# Designing a minibinder for a bacterial ANTAR domain-containing protein

Target: MEKIIVAFESEKTALRVKELLEGGGAAACLVCRTADQVRRAINKLPVPAVVCGYKLGDQTAELFFEDLPPSCAMLVLAHQDRLDLLGNDDIFRLPSPVSRGDLLAAVRLLLQVGRRLERYGRPCHSGEDRRLIDRAKALLMDRHGITEEQAHYYLQKKSMDSRTKLAQTARLVLDSKTME

Starting binder: PPMSEEERERFRFAIRIMIQFIEIAIRIVRRFIEERERRGDDDEDGREQIRELREFLESLEERLEILRRMLQ

Predicted complex (target, then binder):
């Protein structure tokens, strides 16, 4: 059974949605009440989907959607008036009140989409990995005036120290600009 | 046994919701396929992944057609 996040400002609503989805066998649900909780949960264990209200305790779902991995699908369950305010066409919408059957059907489709995106959205490993490593070495060489061999050694050491694959270390260097 | 008018209205509403879902899914999956193709992942694994996404897209399009006919 797939694990998803159910995120609502109201604990009562979150628990009710969890009961419906788990009782119908659609998903195993982790309850969150704020976007910060969702970020922490996803960092520990990626999920294919989030089912949430229009607004969480700390920000709107639409603003938070920008922080989700591109492979993570979002369904907003809210009154139609709130759904009409959503500008992002990639957010799935389900008007409340909703029947048990409609909720289960919607979440099952959401999971089919999220599962495909998670499986196929990850970067290719051999050719992409080499390009990533080469780009990271070029950045290090340009920034710090070091040779390619020195840049490669830096990446290898950082990879071993952090227990991450060489390509993943390269991605962190490119994204974080951690080397001065 | 025939459905009441309220049951028919509820059924049509549910179908319209599912049509909306599938339309969104199709748009997202198409965008994902386009992004994968633009990246130029042309090894065997990359080609197979795109093929499987296209098969999923076809299944979504077939579901959409069926649901639209149910509203007619």
């Amino acid at each position: 059974m797939e694990k998803i996040i159910v995120a609502f400002e109201s604990e009562k609503t979150a628990l009710r949605v969890k009961e419906l989805l788990e009782g119908g066998g659609a998903a195993a649900c982790l309850v969150c009440r704020t976007a910060d909780q969702v970020r922490r949960a996803i960092n520990k264990l990626p999920v294919p989907a989030v089912v949430c209200g229009y607004k969480l305790g700390d920000q709107t779902a639409e603003l938070f959607f920008e922080d989700l991995p591109p492979s993570c699908a979002m369904l907003v369950l809210a009154h139609q008036d709130r759904l009409d305010l959503l500008g992002n066409d990639d957010i799935f919408r389900l008007p409340s009140p909703v029947s048990r059957g409609d909720l289960l059907a919607a979440v099952r489709l959401l999971l089919q989409v999220g599962r495909r995106l998670e499986r196929y959205g990850r970067p290719c490993h051999s050719g992409e990995d080499r390009r990533l490593i080469d780009r990271a070495k070029a950045l290090l060489m340009d920034r710090h005036g070091i040779t390619e061999e020195q840049a490669h050694y830096y990446l290898q050491k950082k990879s071993m120290d952090s227990r991450t694959k060489l390509a993943q270390t390269a991605r962190l260097v490119l994204d974080s600009k951690t080397m001065e | 046994p025939p459905m009441s008018e309220e049951e028919r209205e509820r059924f049509r509403f549910a179908i319209r919701i599912m049509i909306q879902f599938i339309e969104i899914a199709i748009r997202i999956v198409r965008r994902f396929i386009e992004e994968r193709e633009r990246r130029g992942d042309d090894d065997e694994d990359g080609r197979e992944q795109i093929r499987e996404l296209r098969e999923f897209l076809e299944s979504l399009e077939e579901r959409l057609e069926i649901l639209r006919r149910m509203l007619q």

Every structure and binding outcome here comes from computation, not experiment.

## Trial 1: Arg39→Lys + Phe56→Asn

Q: Do these substitutions strengthen or weaken the predicted complex?

A: They weaken it, so the starting binder remains the incumbent, or best design so far. In binder helix 2, Phe56 rests against the target's Gln112, Val113 and Arg116, whereas the smaller Asn only grazes Arg116. In helix 1, Lys39 loses arginine's faint touch on target Pro123. The binder also shifts, and neither substitution can be blamed alone.

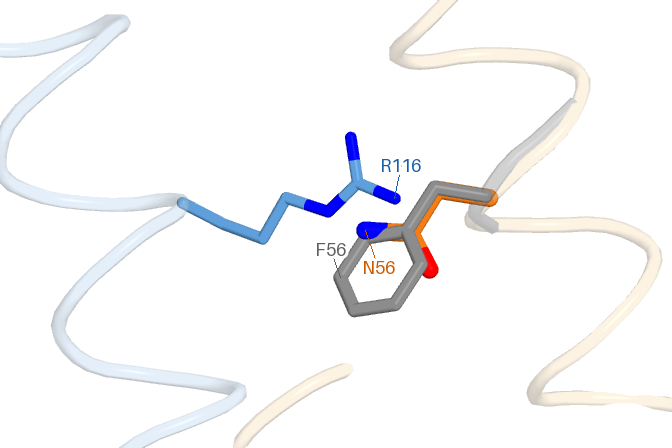
Phe56→Asn near target Arg116, with the old binder overlaid on the new pose (old side chain gray, new orange, target residues blue). Dashes in these pictures mark polar contacts in a single prediction; the text counts only contacts that most of the models share.

## Trial 2: Arg31→Tyr

Q: In short, what is the expected effect of Arg31→Tyr?

A: Binding is expected to diminish sharply. Arg31, in helix 1, forms a salt bridge with Asp90 in a target loop. Tyr lies against target Pro70 instead, and the binder moves. Losing the charge pair probably removes an anchor.

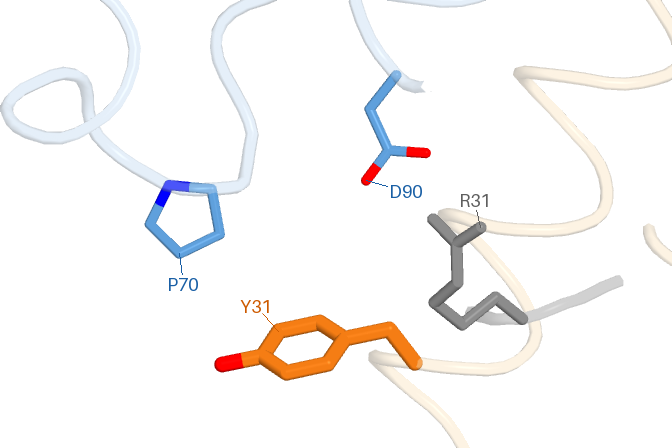
Arg31→Tyr with target Pro70 and Asp90.

## Trial 3: Arg27→Ser + Arg31→Gln

Q: Could you tell me whether this pair improves affinity?

A: No, predicted affinity drops. Arg27, in helix 1, hydrogen-bonds to the backbone of target Asp89 and pairs with Asp90; the short Ser holds neither. Gln31 offers Asp90 only a hydrogen bond. Both salt bridges are gone, and the shifted binder's new contacts with target Pro123 and His125 apparently cannot compensate.

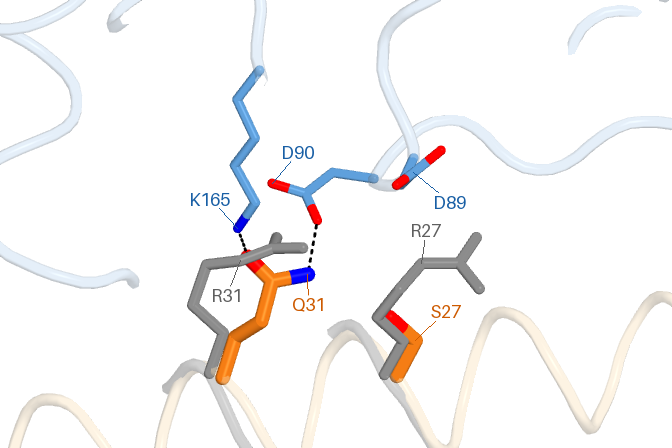
Arg27→Ser + Arg31→Gln with target Asp89, Asp90 and Lys165.

## Trial 4: Arg27→Glu + Leu53→Asp

Q: Would this variant hurt the binder's grip?

A: Yes, the modelled grip weakens. Glu27 makes no lasting contact, plausibly repelled by the acidic target loop. In helix 2, Leu53 lies against target Arg116 and Tyr120; Asp53 forms a salt bridge with the first and a hydrogen bond with the second as the pose changes. Attractive new bonds do not guarantee a net gain.

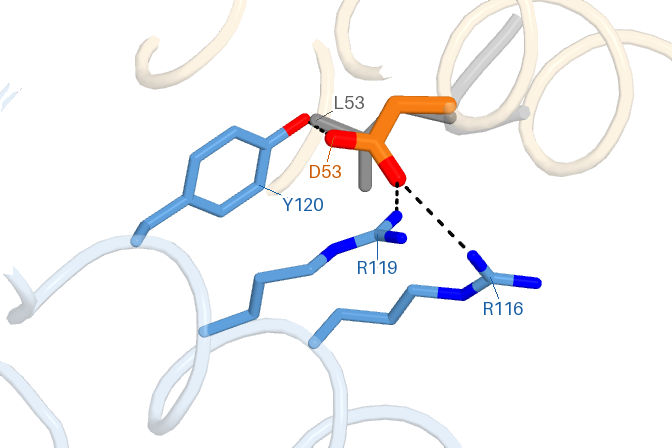
Leu53→Asp with target Arg116, Arg119 and Tyr120.

## Trial 5: Ala14→Asp + Arg27→Leu

Q: Up, down or flat: how does this pair affect predicted binding?

A: Down. In helix 1, Ala14 just brushes target Asp102, and Asp14 puts a like charge beside it. Leu27 cannot form side-chain hydrogen bonds and lets go of target Asp89 and Asp90. Either substitution could be responsible.

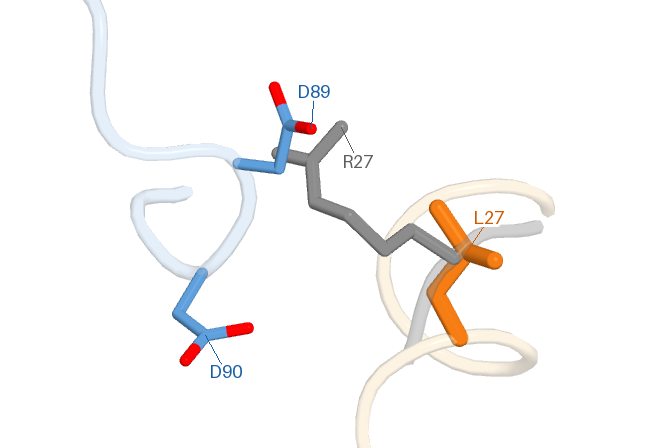
Arg27→Leu with target Asp89 and Asp90.

## Trial 6: Ile28→Phe

Q: Which way does the computed affinity move with Ile28→Phe?

A: Steeply downward. Ile28, in helix 1, nestles against target Asp90, Phe92 and Leu117. Phe keeps only Leu117, and binder Met18 and Leu53 each lose a contact too. Both side chains are hydrophobic, so the ring's size and shape are the likely problem.

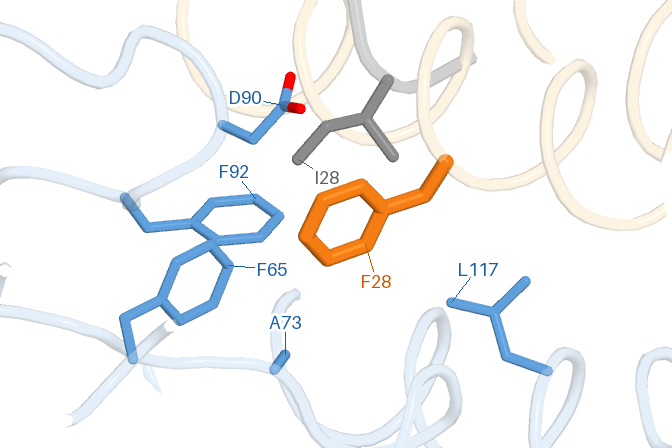
Ile28→Phe with target Phe65, Ala73, Asp90, Phe92 and Leu117.

## Trial 7: Asp43→Met

Q: Does Asp43→Met strengthen or weaken the predicted complex?

A: It weakens it. Asp43, in the binder's loop, only skims target Cys124, and Met finds no stable partner. So small a contact change does not explain the result.

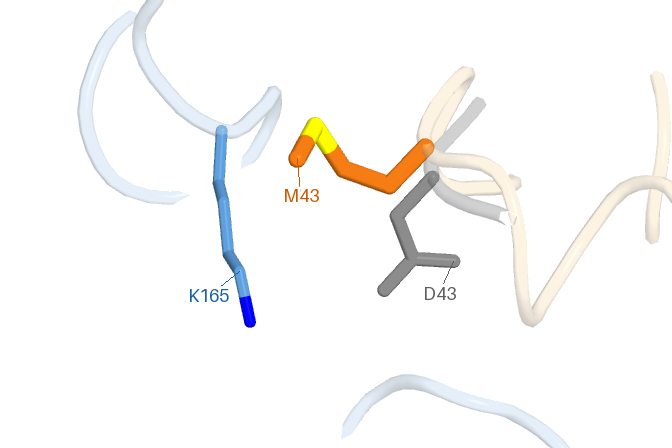
Asp43→Met near target Lys165, with the old binder overlaid on the new pose.

## Trial 8: Arg27→Gln

Q: Briefly, what effect should we expect from Arg27→Gln?

A: Binding is expected to diminish. Gln keeps the hydrogen bond to target Asp89's backbone, but replaces the Asp90 salt bridge with another hydrogen bond. This single substitution suggests that positive charge matters beside the acidic loop, consistent with the Ser, Glu and Leu variants.

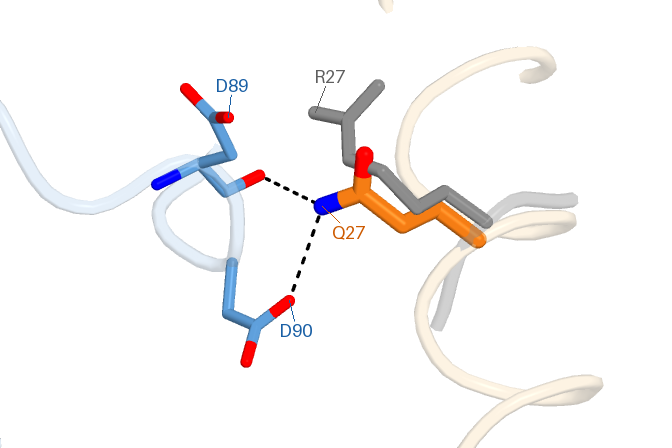
Arg27→Gln with target Asp89 and Asp90.

## Trial 9: Phe32→Leu + Phe56→Arg

Q: Can you say whether these substitutions improve affinity?

A: No, predicted affinity drops severely. In helix 1, Phe32 covers target Leu117 and Gly121, while Leu meets Tyr120 instead. Arg56 gives up target Gln112 and Val113 and brings its positive charge close to Arg116. The binder shifts; repulsion and lost packing may both contribute.

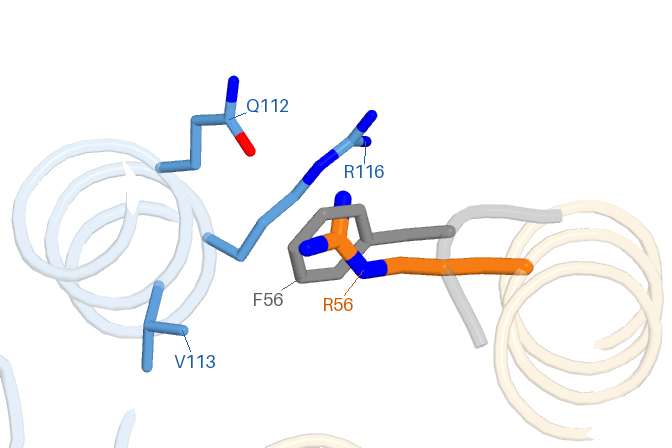
Phe56→Arg with target Gln112, Val113 and Arg116.

## Trial 10: Phe56→Thr

Q: Would Phe56→Thr hurt the binder's grip?

A: Yes, the modelled grip weakens. Thr leaves target Gln112, Val113 and Arg116, merely grazing Tyr120. The binder moves, and its Ile17, Met18 and Ala25 lose contacts. As with Asn and Arg here, the ring's broad nonpolar face seems to be missed.

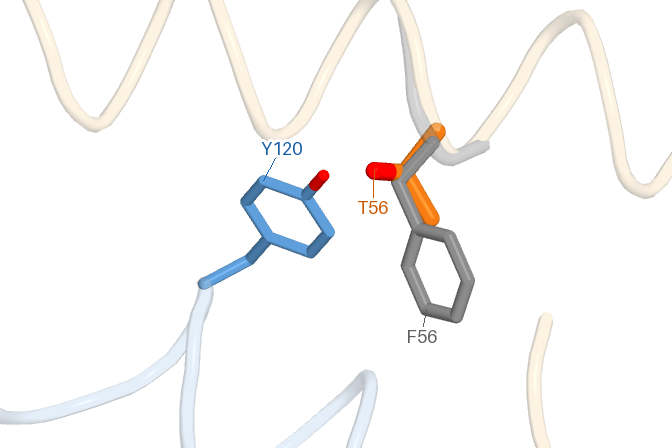
Phe56→Thr near target Tyr120, with the old binder overlaid on the new pose.

## Trial 11: Leu60→Met

Q: Is predicted binding up, down or flat with Leu60→Met?

A: About flat, so the incumbent stays. Leu60, in helix 2, has only a glancing contact with target Leu109, and Met has no persistent one. This position appears peripheral.

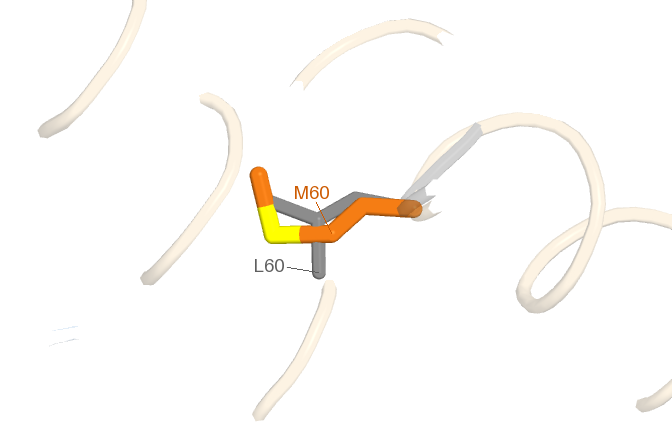
Leu60→Met, with the old binder overlaid on the new pose and no target residue close enough to draw.

## Trial 12: Ile24→Thr + Glu52→Asp

Q: In which direction does this pair move the computed affinity?

A: Upward, making this the new incumbent. In helix 1, Thr24 retains isoleucine's contacts with target Asp90 and Phe92. In helix 2, Glu52 simply leans on target Tyr120; the shorter Asp also hydrogen-bonds to it and forms a salt bridge with Arg116. The pose shifts, bringing binder Arg39 onto target Pro123 and breaking binder Arg27's salt bridge with Asp90. Asp52's bonds may explain the gain, but neither substitution is tested alone.

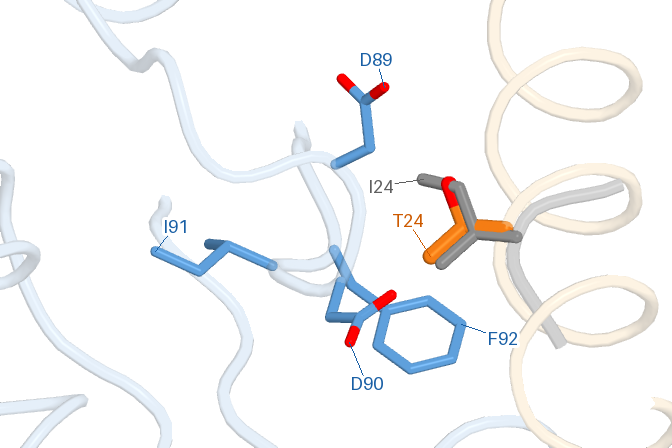
Ile24→Thr with target Asp89, Asp90, Ile91 and Phe92.

## Trial 13: Phe21→Leu

Q: Does Phe21→Leu strengthen or weaken the predicted complex?

A: It strengthens it, and joins Thr24 and Asp52 in the new incumbent. Phe21, in helix 1, touches target Leu75, Phe92, Arg93, Ala106 and Leu109; Leu keeps only Phe92 and Ala106. The lost contacts do not explain a gain, though a smaller hydrophobic side chain may fit with less strain.

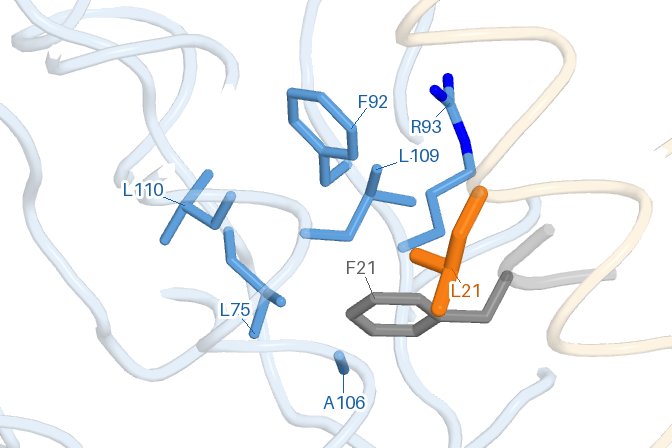
Phe21→Leu with target Leu75, Phe92, Arg93, Ala106, Leu109 and Leu110.

## Trial 14: Ala25→Gly + Leu53→Tyr

Q: What is this pair's expected effect?

A: Binding is expected to diminish. Ala25 sits against target Phe92, which Gly scarcely reaches; glycine may also loosen helix 1. Tyr53 keeps leucine's contacts with target Arg116 and Tyr120 and adds a hydrogen bond to Arg116's backbone. However, the pose changes and binder Arg36 loses its bond to target Tyr120's backbone. Either substitution may contribute.

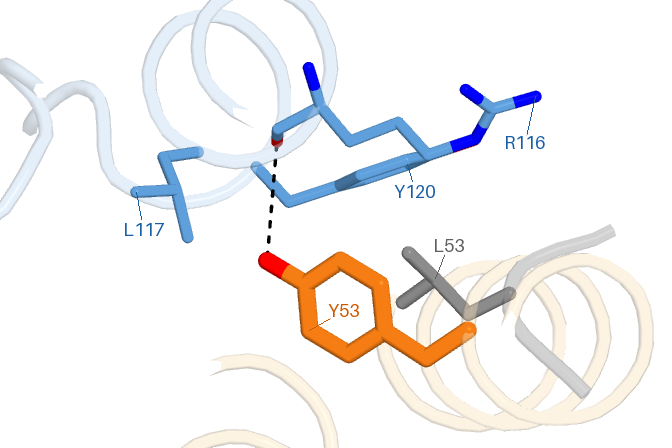
Leu53→Tyr with target Arg116, Leu117 and Tyr120.

## Trial 15: Phe32→His + Glu55→Ser

Q: Could you tell me whether these substitutions improve affinity?

A: No, predicted affinity holds roughly steady, and the incumbent stays. Phe32 now spans target Leu117, Tyr120, Gly121 and Arg122, while His retains just Leu117. Position 55, in helix 2, has no regular target contact as Glu or Ser. A ring against Leu117 may be enough at position 32.

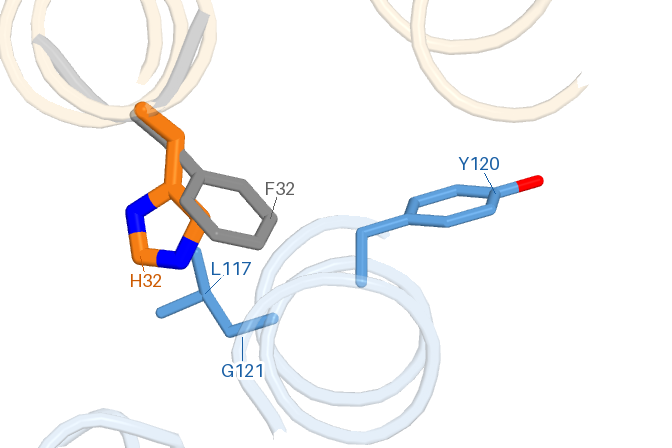
Phe32→His with target Leu117, Tyr120 and Gly121, the old binder overlaid on the new pose.

## What the predictions favor

The best design, from trial 13, carries Phe21→Leu + Ile24→Thr + Glu52→Asp. It is predicted to bind far better than the starting binder, with a confidently modelled interface.

Final binder: PPMSEEERERFRFAIRIMIQLIETAIRIVRRFIEERERRGDDDEDGREQIRDLREFLESLEERLEILRRMLQ

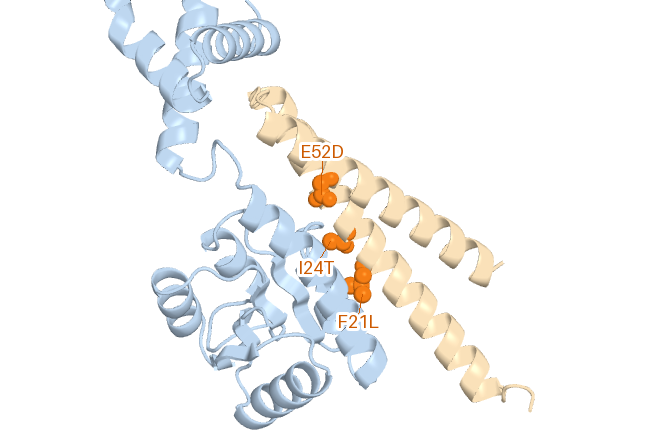
The final complex, with the target pale blue, the binder pale orange and side chains that differ from the start as orange spheres.

The predictions favor compact side chains on binder helix 1 around target Phe92: Leu21, Ala25 and Ile28, with Thr accommodated at 24. Binder Ile17 and Met18 extend this surface to target Pro95 and Ala105. Beside the target's acidic Asp89 and Asp90, arginine is preferred at binder positions 27 and 31, although only Arg31 retains its salt bridge. Further along, a ring at binder position 32 covers target Leu117, while binder Arg36 and Arg39 hold the loop around target Pro123.

On binder helix 2, the models favor Phe56 against target Gln112, Val113 and Arg116, with Leu53 and the short, acidic Asp52 engaging Arg116 and Tyr120.

The clearest things to avoid in the binder are Phe at 28, loss of either arginine at 27 or 31, and a small or polar replacement for Phe56. Like charges facing target Asp102 or Arg116 also look unfavorable, though that evidence comes only from paired substitutions.